# Fitting an antibody to a bacterial plasmid stabilization protein

Let's begin with a tyrosine, its broad ring set on a strand of our target, a bacterial plasmid stabilization protein. It shared the binding site with several hydrophobic side chains and an acidic pair.

Here is the target: MKVVFLNSFKKDLQRLTNAKLKQQIKEVIIAAENAQNINKLNGIKKMKGHPFAYRIRIGDYRLGFYLDENTIVMTRLLKRSDIYKVFP

And the starting antibody Fv: VH: QITLKESGPTLVKPTQTLTLTCTVSGFPSGYNIINWIRQPPGKALEWLGVIDLDGDKRYNAAFMSRLTITKDNSKNQVVLTMNNMDPVDTATYYCARVPLGGYTRAFHYWGQGTLVTVSS VL: DIQMTQSPSSLSASVGDRVTITCKASQDIGSRLAWYQQKPGKAPKLLIYDASKRRTGVPDRFSGSGYGTDFTFTISSLQPEDIATYFCQQSEKDPLTFGQGTKLEIK

Backbone model:
């Protein structure tokens, strides 16, 4: 599937210093680019009550994205404790 | 489903200012790239301008001196203001959304349109 | 501005016919061309983007081709519900511009 990155996601990613976490995120992005549909992605969940909003679990982190015309729009990348204050 | 709806006056007198509001539903506020397009009766569509995610604006040079596009993310609304209306500005006015991957700049979502008549 | 010249301006065809509409750009637009269907009193509906890509949910009888300045929209087997006006639109350069449209009628 096509993947694009919002500035908010790029900023969230830049704040990370953990090399293992960055590698896991890279693998998730590659898996998203290669997937035929989002249901194939490990750890994915649709956000109840929020059309087009999804999240992927990566350890203590959550990767939030919107699906827009079959494009994955990477929106936020924050700890579980923080992400649901701003995403969806 | 993503929906767009134009609202505002349907009759405007010459020289008056037109204000139209596009309300977006079904996609989160602040994540919509909204264009304004008009169609004079029996004529081709005319692109007026766009406001993107960051609030950056681009206008058709033919209308730029009279045209302002603004947005209110608290209401998921985009507002078109067009000064000094003339009878030739009589048209159906549309708002349209480009998907966030939007480098194709094709309009995937349209409002139903609103006919604005400019007449004494 | 990039002028979009569409032909024919009107067309009458029978159900099952192959219909072809052309669009010519006044300068090179690469593949940055879209095709829309508009029924009376309704907003345009996007059918084809990026010259040849069908939007999800659009029947496969609708297709587009071309690159540069010369573009073609085709309905392979005309259906009664295809009565509409069809427009091209370039997205290469501001201002975005549209063809005048082709009014399609069914005999």
């Amino acid at each position: 599937m096509k993947v694009v990155f919002l500035n908010s996601f790029k900023k969230d990613l830049q704040r990370l210093t953990n090399a293992k976490l960055k590698q896991q995120i890279k693998e998730v992005i590659i898996a998203a680019e290669n997937a035929q549909n989002i249901n194939k992605l490990n750890g994915i969940k649709k956000m109840k009550g929020h059309p087009f909003a999804y999240r992927i679990r990566i350890g203590d982190y959550r990767l939030g994205f919107y699906l827009d015309e079959n494009t994955i729009v990477m929106t936020r990348l924050l700890k579980r404790s923080d992400i649901y204050k701003v995403f969806p | 489903q993503i929906t767009l709806k134009e609202s505002g006056p349907t009759l405007v007198k010459p020289t008056q200012t037109l204000t139209l509001t596009c309300t977006v539903s079904g996609f989160p506020s602040g994540y919509n790239i909204i264009n304004w397009i008009r169609q004079p009766p029996g004529k081709a569509l005319e692109w007026l301008g766009v406001i993107d995610l960051d609030g950056d604006k681009r206008y058709n040079a033919a209308f730029m001196s009279r045209l302002t596009i603004t947005k209110d993310n608290s209401k998921n609304q985009v507002v078109l203001t067009m000064n000094n209306m003339d009878p030739v500005d009589t048209a159906t006015y549309y708002c349209a959304r480009v998907p966030l991957g939007g480098y194709t700049r094709a309009f995937h979502y349209w409002g139903q349109g609103t006919l604005v008549t400019v007449s004494s | 501005d990039i002028q979009m010249t569409q032909s024919p301006s009107s067309l009458s065809a029978s159900v099952g016919d192959r219909v072809t509409i052309t669009c010519k750009a006044s300068q090179d637009i690469g593949s940055r061309l879209a095709w829309y269907q508009q029924k009376p009193g309704k907003a345009p509906k996007l059918l084809i983007y990026d010259a040849s890509k069908r939007r999800t949910g659009v029947p496969d009888r609708f297709s587009g081709s071309g690159y540069g300045t010369d573009f073609t929209f085709t309905i392979s087997s005309l259906q009664p519900e295809d009565i509409a006006t069809y427009f091209c639109q370039q997205s290469e350069k501001d201002p975005l511009t549209f063809g005048q449209g082709t009014k399609l009628e069914i005999k």

I'll mark the antibody's heavy and light chains H: and L:, leaving target residues unprefixed and numbering each chain sequentially. All the structures and binding effects were computed, and would need experiments to confirm them.

That tyrosine was Tyr66. Initially, H:Phe27, H:Pro28 and H:Tyr31 of the CDR-H1 loop rested against it, while the acidic pair, Asp68 and Glu69, formed salt bridges with H:Arg97 and L:Arg55, respectively.

## 1. H:Tyr31, H:Leu100 and H:His108

The first variant put isoleucine in place of H:Tyr31, alanine in place of H:Leu100 and arginine in place of H:His108. Against the starting design, it won on predicted affinity.

In CDR-H3, arginine turned simple packing against Glu69 into a salt bridge. Alanine gave up Val73 but kept the backbone hydrogen bond to Asp68 and added one to Thr71. Isoleucine held Leu6 and Tyr66 while releasing Thr75. Some packing elsewhere disappeared, but CDR-H2 engaged Leu6 and Asn7. Charge pairing plausibly helped, though no swap was isolated. All three carried forward.

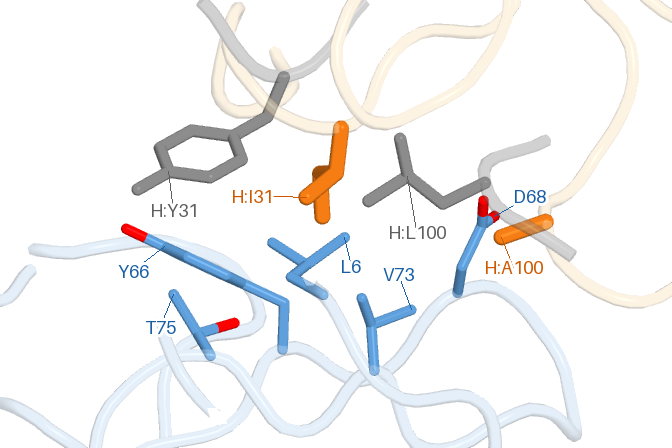
Isoleucine in place of H:Tyr31 and alanine in place of H:Leu100, with old side chains gray, new ones orange, and target residues including Leu6, Tyr66 and Asp68 blue. Each close-up shows one of several predicted models, with close polar atoms joined by dashes; only those that persist from model to model count as bonds in the text.

## 2. H:Arg97, H:Gly101 and H:Arg105

Next came lysine in place of H:Arg97, aspartate in place of H:Gly101 and glycine in place of H:Arg105. Compared with the best design so far, this was predicted to reduce affinity sharply.

H:Arg97 had paired with Asp68, and H:Gly101 had made a backbone hydrogen bond to Lys2; H:Arg105 had lacked a steady partner. The variant couldn't be placed reliably, so I can't say what broke.

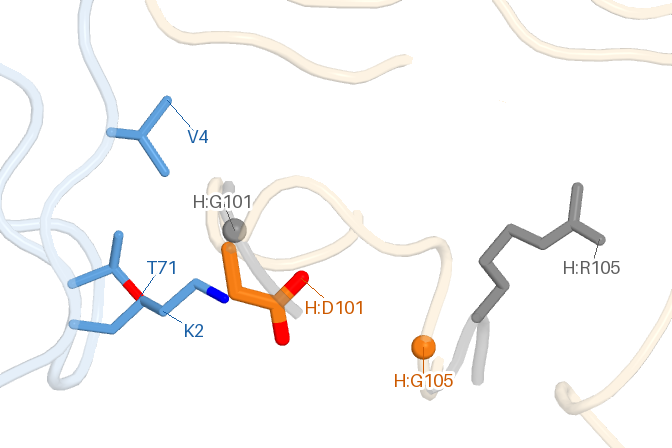
Aspartate in place of H:Gly101 and glycine in place of H:Arg105, with Lys2, Val4 and Thr71.

## 3. H:Gly101 and H:Thr104

With aspartate in place of H:Gly101 and arginine in place of H:Thr104, modelled binding weakened greatly.

Aspartate lay against Lys2 without glycine's backbone bond, and H:Asp54 lost Leu6. Arginine, like threonine before it, made no lasting contact. Neither new charge earned a salt bridge to the target, perhaps leaving those losses uncompensated.

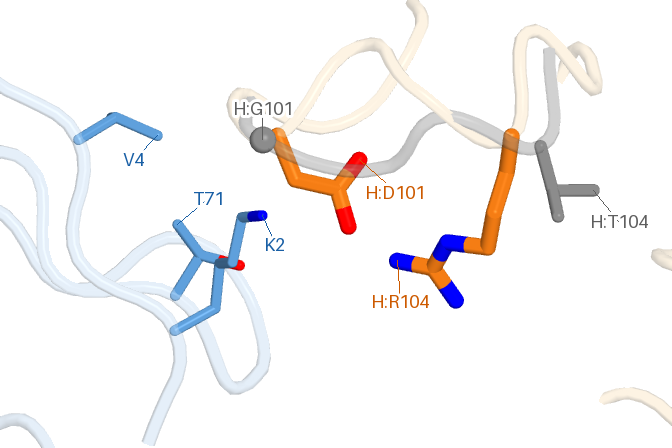
Aspartate in place of H:Gly101 and arginine in place of H:Thr104, with Lys2, Val4 and Thr71.

## 4. H:Pro28, H:Ile31 and H:Gly101

Take isoleucine in place of H:Pro28, leucine in place of H:Ile31 and tryptophan in place of H:Gly101. My read of the prediction: probably a large loss in affinity.

No dependable complex emerged. Both original CDR-H1 residues had touched Tyr66, while the glycine had bonded to Lys2. Altered loop shape or tryptophan's bulk might have interfered.

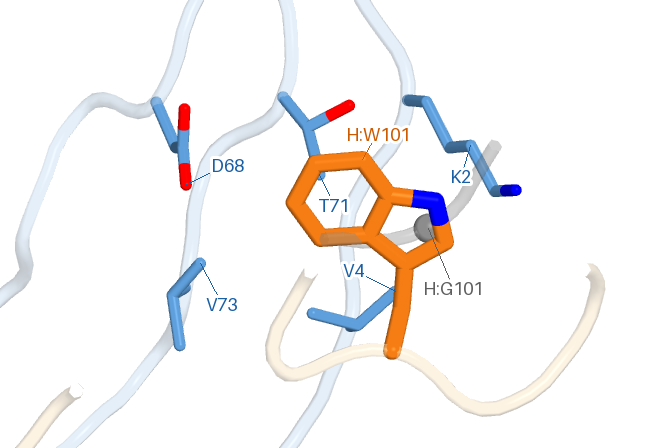
Tryptophan in place of H:Gly101, with Lys2, Val4 and Thr71.

## 5. H:Gly101 and H:Ala106

After putting aspartate in place of H:Gly101 and histidine in place of H:Ala106, computed binding was weaker.

Aspartate traded the Lys2 bond for packing against Thr71, and position H:106 stayed unengaged. CDR-H1 contacts shifted, while H:Asp54 left Leu6 and H:Pro99 left Glu69, so the cost may have been distributed.

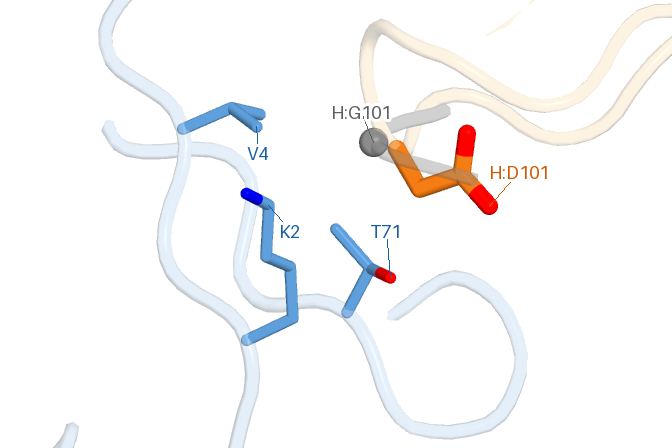
Aspartate in place of H:Gly101, with Lys2, Val4 and Thr71.

## 6. H:Ile31, H:Gly101 and H:Arg108

This variant had tyrosine in place of H:Ile31, aspartate in place of H:Gly101 and asparagine in place of H:Arg108. Against the best design so far, it lost heavily on predicted affinity.

Neutral asparagine could not reproduce arginine's salt bridge to Glu69. That was one possible cause, but with no trustworthy structure, the fate of the Leu6, Tyr66 and Lys2 contacts remained unknown.

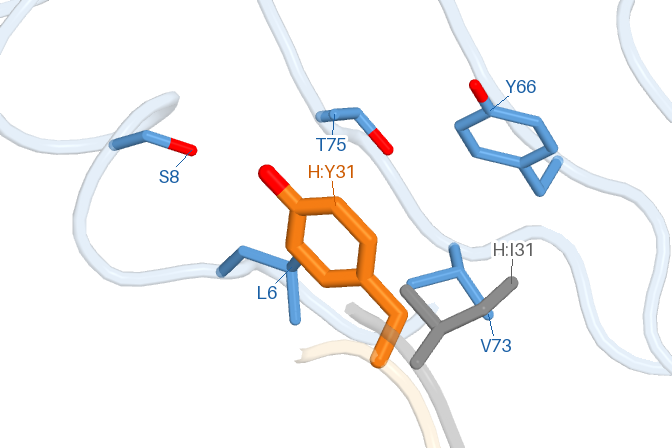
Tyrosine in place of H:Ile31, with Leu6, Tyr66 and Thr75.

## 7. H:Gly30 and H:Gly101

Leucine in place of H:Gly30 with aspartate in place of H:Gly101, compared with the best design so far, was predicted to enhance affinity.

Where glycine had offered nothing steady, leucine brushed Tyr66 and Thr75, and nearby H:Pro28 gained Phe52. Aspartate settled against Thr71, although the backbone bonds to Lys2 and Thr71 went, as did H:Pro99's contact with Glu69.

Notice that this aspartate had appeared in several losing variants. I'd infer that context mattered, perhaps the added hydrophobic surface in CDR-H1, but leucine was never tried alone. Both swaps stayed.

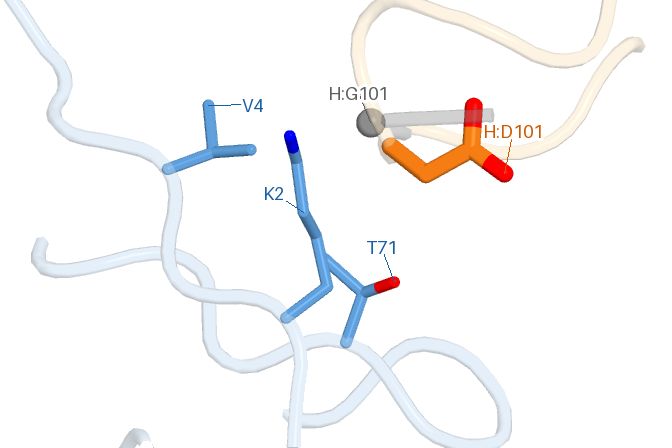
Aspartate in place of H:Gly101, with Lys2, Val4 and Thr71.

## 8. H:Arg97, H:Gly102, H:Ala106 and L:Leu96

With lysine in place of H:Arg97, proline in place of H:Gly102, histidine in place of H:Ala106 and tyrosine in place of L:Leu96, predicted binding improved.

Lysine preserved the Asp68 salt bridge, and proline newly grazed Val4; the other two positions remained without steady target contacts. H:Leu30 gained Leu6 and H:Pro99 recovered Glu69, while H:Asp101 left Thr71. Proline restricts a backbone and may have steadied CDR-H3, but the credit belonged to the set. All four carried forward.

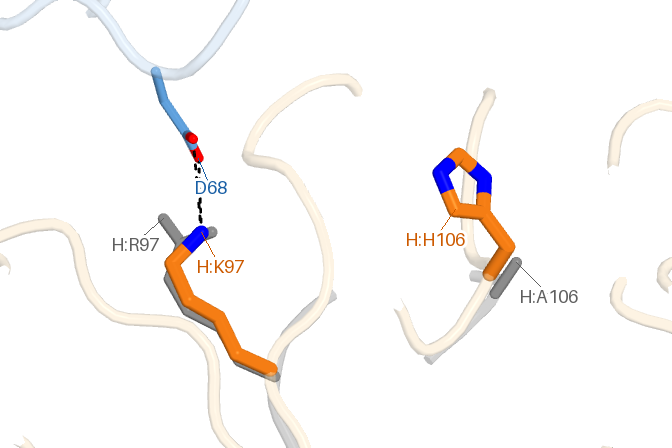
Lysine in place of H:Arg97 and histidine in place of H:Ala106, with Asp68.

## 9. H:Leu30, H:Ile31 and H:Tyr103

Consider glycine in place of H:Leu30, tyrosine in place of H:Ile31 and proline in place of H:Tyr103. My read of the calculation: probably a steep drop in affinity.

Leucine had covered Leu6, isoleucine by now Tyr66 and Val73, and H:Tyr103 had skimmed Lys2. Disturbing that hydrophobic cover could have hurt, though the new arrangement was too uncertain to tell.

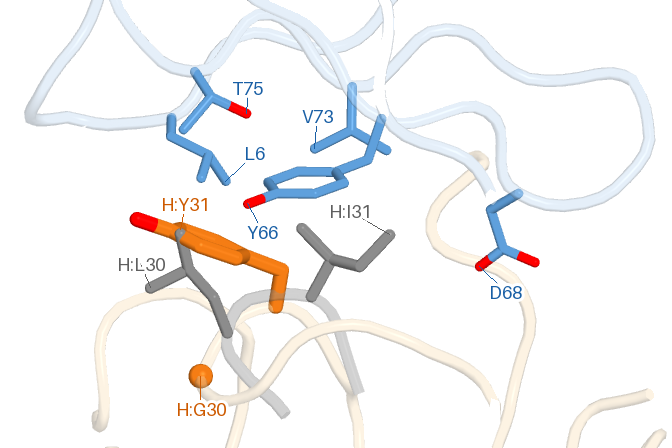
Tyrosine in place of H:Ile31 and glycine in place of H:Leu30, with Leu6, Tyr66 and Val73.

## 10. H:Arg58, H:Pro99 and H:Tyr103

After leucine in place of H:Arg58, alanine in place of H:Pro99 and proline in place of H:Tyr103, expected binding was much weaker.

The contacts explained little. Position H:58 in CDR-H2 stayed unengaged, alanine kept Glu69, a faint touch on Lys2 vanished, and H:Asp101 even gained a salt bridge to Lys2. Relocating a proline might have strained CDR-H3.

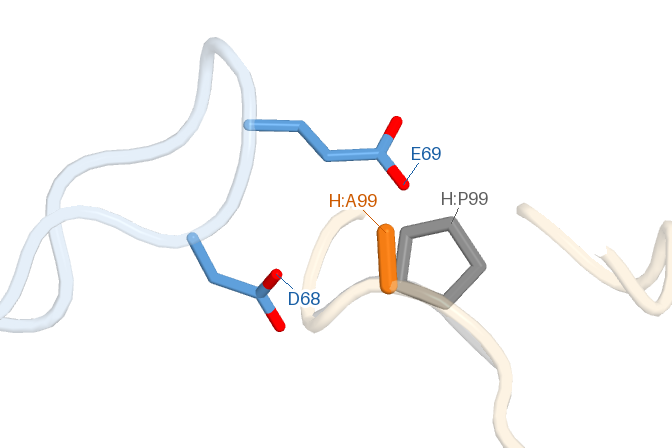
Alanine in place of H:Pro99, with Asp68 and Glu69.

## 11. H:Ser29 and H:Pro102

Against the best design so far, the variant with leucine in place of H:Ser29 and serine in place of H:Pro102 lost badly on computed affinity.

Position H:29 had no steady partner either way, and serine grazed Val4 as proline had. Elsewhere, H:Asp54 released Leu6 and H:Pro99 released Glu69, suggesting an indirect effect through loop shape.

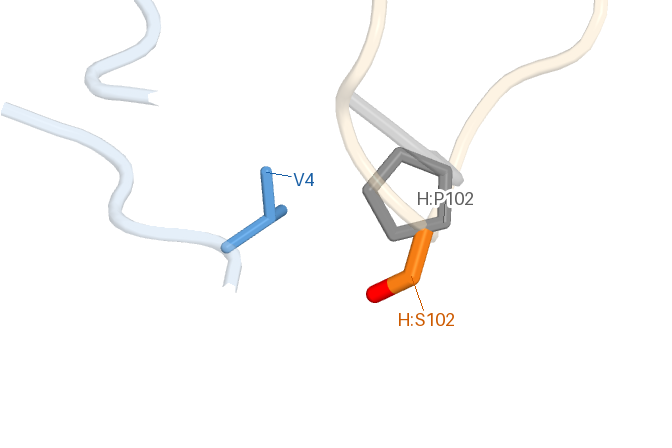
Serine in place of H:Pro102, with Val4.

## 12. H:Leu30, H:Ile31, H:Lys97 and H:Arg108

Then came alanine in place of H:Leu30, tyrosine in place of H:Ile31, arginine in place of H:Lys97 and asparagine in place of H:Arg108. These were predicted to reduce affinity far below the best design so far.

Alanine no longer reached Leu6, though tyrosine did, while dropping Val73. Arginine maintained the Asp68 bridge, but asparagine offered Glu69 only a hydrogen bond. H:Pro28 also lost Phe52, and H:Asp54 lost Leu6. Thinner packing and poorer charge pairing may both have contributed.

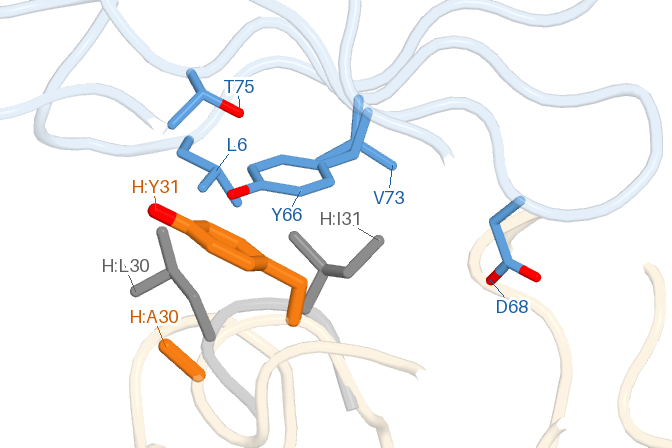
Tyrosine in place of H:Ile31 and alanine in place of H:Leu30, with Leu6, Tyr66 and Val73.

## 13. H:Pro28 and H:Leu30

With lysine in place of H:Pro28 and isoleucine in place of H:Leu30, modelled binding weakened dramatically.

Lysine retained Tyr66 but lost Phe52; proline's compact ring perhaps suited that aromatic pair better than a flexible, charged chain. Isoleucine still met Leu6, although its different branching could also have mattered.

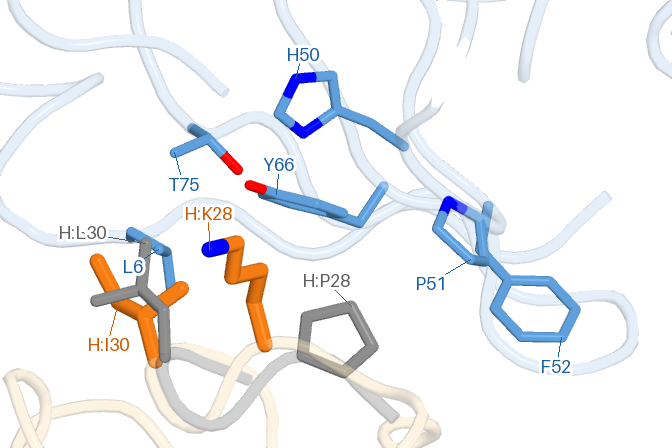
Lysine in place of H:Pro28 and isoleucine in place of H:Leu30, with Leu6, Phe52 and Tyr66.

## 14. H:Leu30 and H:Asp54

Now take phenylalanine in place of H:Leu30 and methionine in place of H:Asp54. My read of the model: probably a major loss in affinity.

Both originals had touched Leu6, and aspartate had hydrogen-bonded to Asn7's backbone, a job methionine's side chain does poorly. Phenylalanine might also have crowded the site, but no convincing complex was available to check.

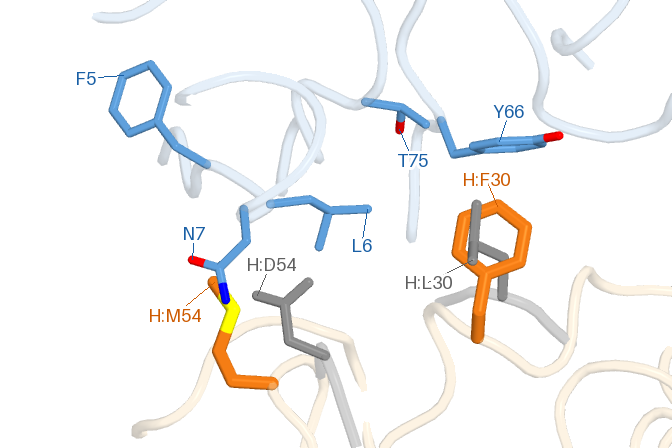
Methionine in place of H:Asp54 and phenylalanine in place of H:Leu30, with Leu6, Asn7 and Tyr66.

## 15. H:Lys97 and H:Val98

After tyrosine in place of H:Lys97 and asparagine in place of H:Val98, predicted binding was weaker.

The Asp68 salt bridge became a hydrogen bond, and valine's light touch there disappeared. A new bridge from H:Asp101 to Lys2 apparently did not compensate, suggesting that Asp68 preferred a positive partner.

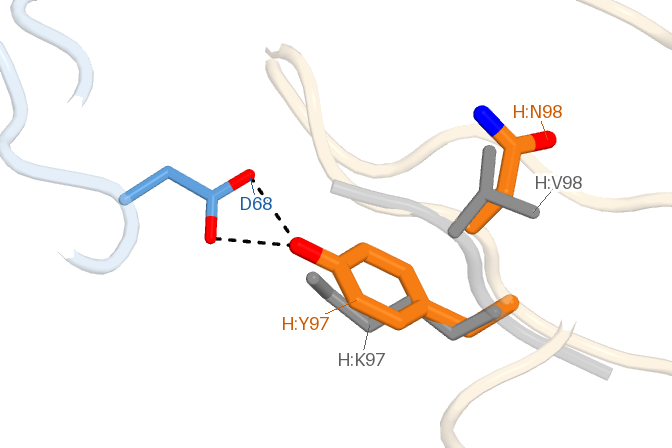
Tyrosine in place of H:Lys97 and asparagine in place of H:Val98, with Asp68.

## 16. H:Leu30, H:Leu53, H:Pro99 and H:Thr104

This variant carried glycine in place of H:Leu30, isoleucine in place of H:Leu53, alanine in place of H:Pro99 and arginine in place of H:Thr104. Against the best design so far, it lost by a wide margin on predicted affinity.

Isoleucine preserved packing with Leu6, alanine did so with Glu69, and arginine just reached Glu69. The visible casualty was H:Leu30's contact with Leu6, a plausible but unisolated cause.

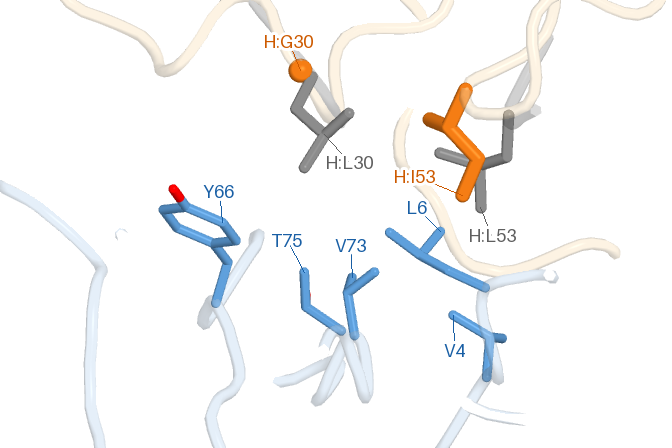
Isoleucine in place of H:Leu53 and glycine in place of H:Leu30, with Val4, Leu6 and Tyr66.

## 17. H:Pro28, H:Asp54, H:Asp101 and H:Arg108

Here we had valine in place of H:Pro28, leucine in place of H:Asp54, tryptophan in place of H:Asp101 and histidine in place of H:Arg108. Compared with the best design so far, this was predicted to reduce affinity severely.

The swaps replaced partners of Phe52, Tyr66, Leu6, Asn7, Lys2 and Glu69 at once. Without a reliable placement, I couldn't apportion the blame.

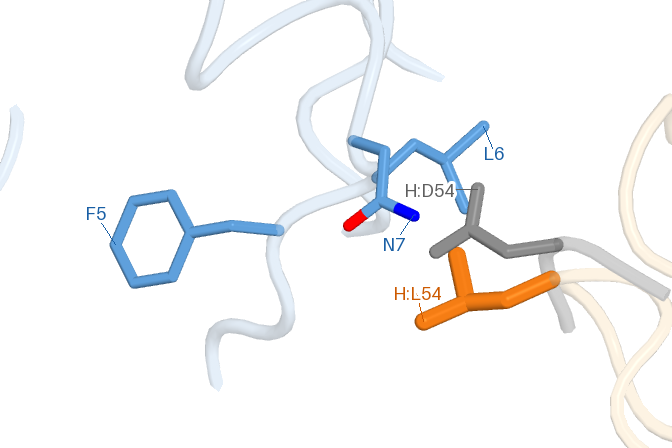
Leucine in place of H:Asp54, laid onto the earlier design's pose, with Phe5, Leu6 and Asn7.

## What this target wanted

Variant 8 was the overall best, with a confidently modelled interface and predicted binding far better than the start.

Here is its sequence: VH: QITLKESGPTLVKPTQTLTLTCTVSGFPSLINIINWIRQPPGKALEWLGVIDLDGDKRYNAAFMSRLTITKDNSKNQVVLTMNNMDPVDTATYYCAKVPADPYTRHFRYWGQGTLVTVSS VL: DIQMTQSPSSLSASVGDRVTITCKASQDIGSRLAWYQQKPGKAPKLLIYDASKRRTGVPDRFSGSGYGTDFTFTISSLQPEDIATYFCQQSEKDPYTFGQGTKLEIK

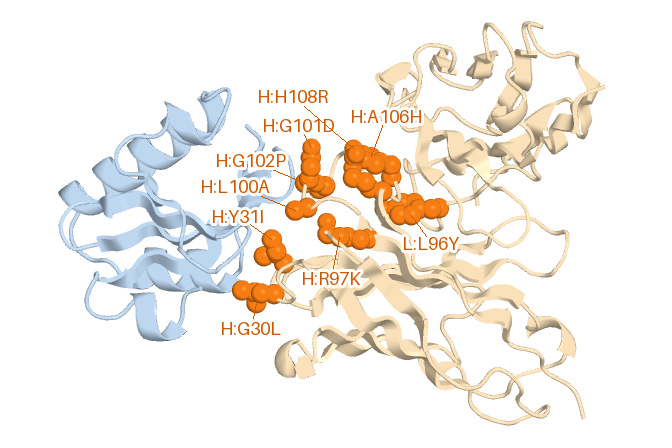
The whole final complex, target pale blue and binder pale orange, with side chains that differ from the start as orange spheres.

The predictions favored hydrophobic cover over Leu6, Phe52, Tyr66 and Val73, supplied by H:Phe27, H:Pro28, H:Leu30, H:Ile31 and H:Leu53. They also favored positive partners for the acidic pair: H:Lys97 for Asp68 and H:Arg108 for Glu69. H:Asp54 supplied a polar group for Asn7's backbone, and small H:Ala100 made a backbone bond to Asp68, within a loop perhaps braced by H:Pro99 and H:Pro102.

Since swaps always came in groups, treat the warnings as inferences. The predictions went against variants that shrank or reshaped H:Leu30, made H:Asp54 hydrophobic, neutralized either positive partner, replaced those prolines, or put tryptophan at H:101 or proline at H:103.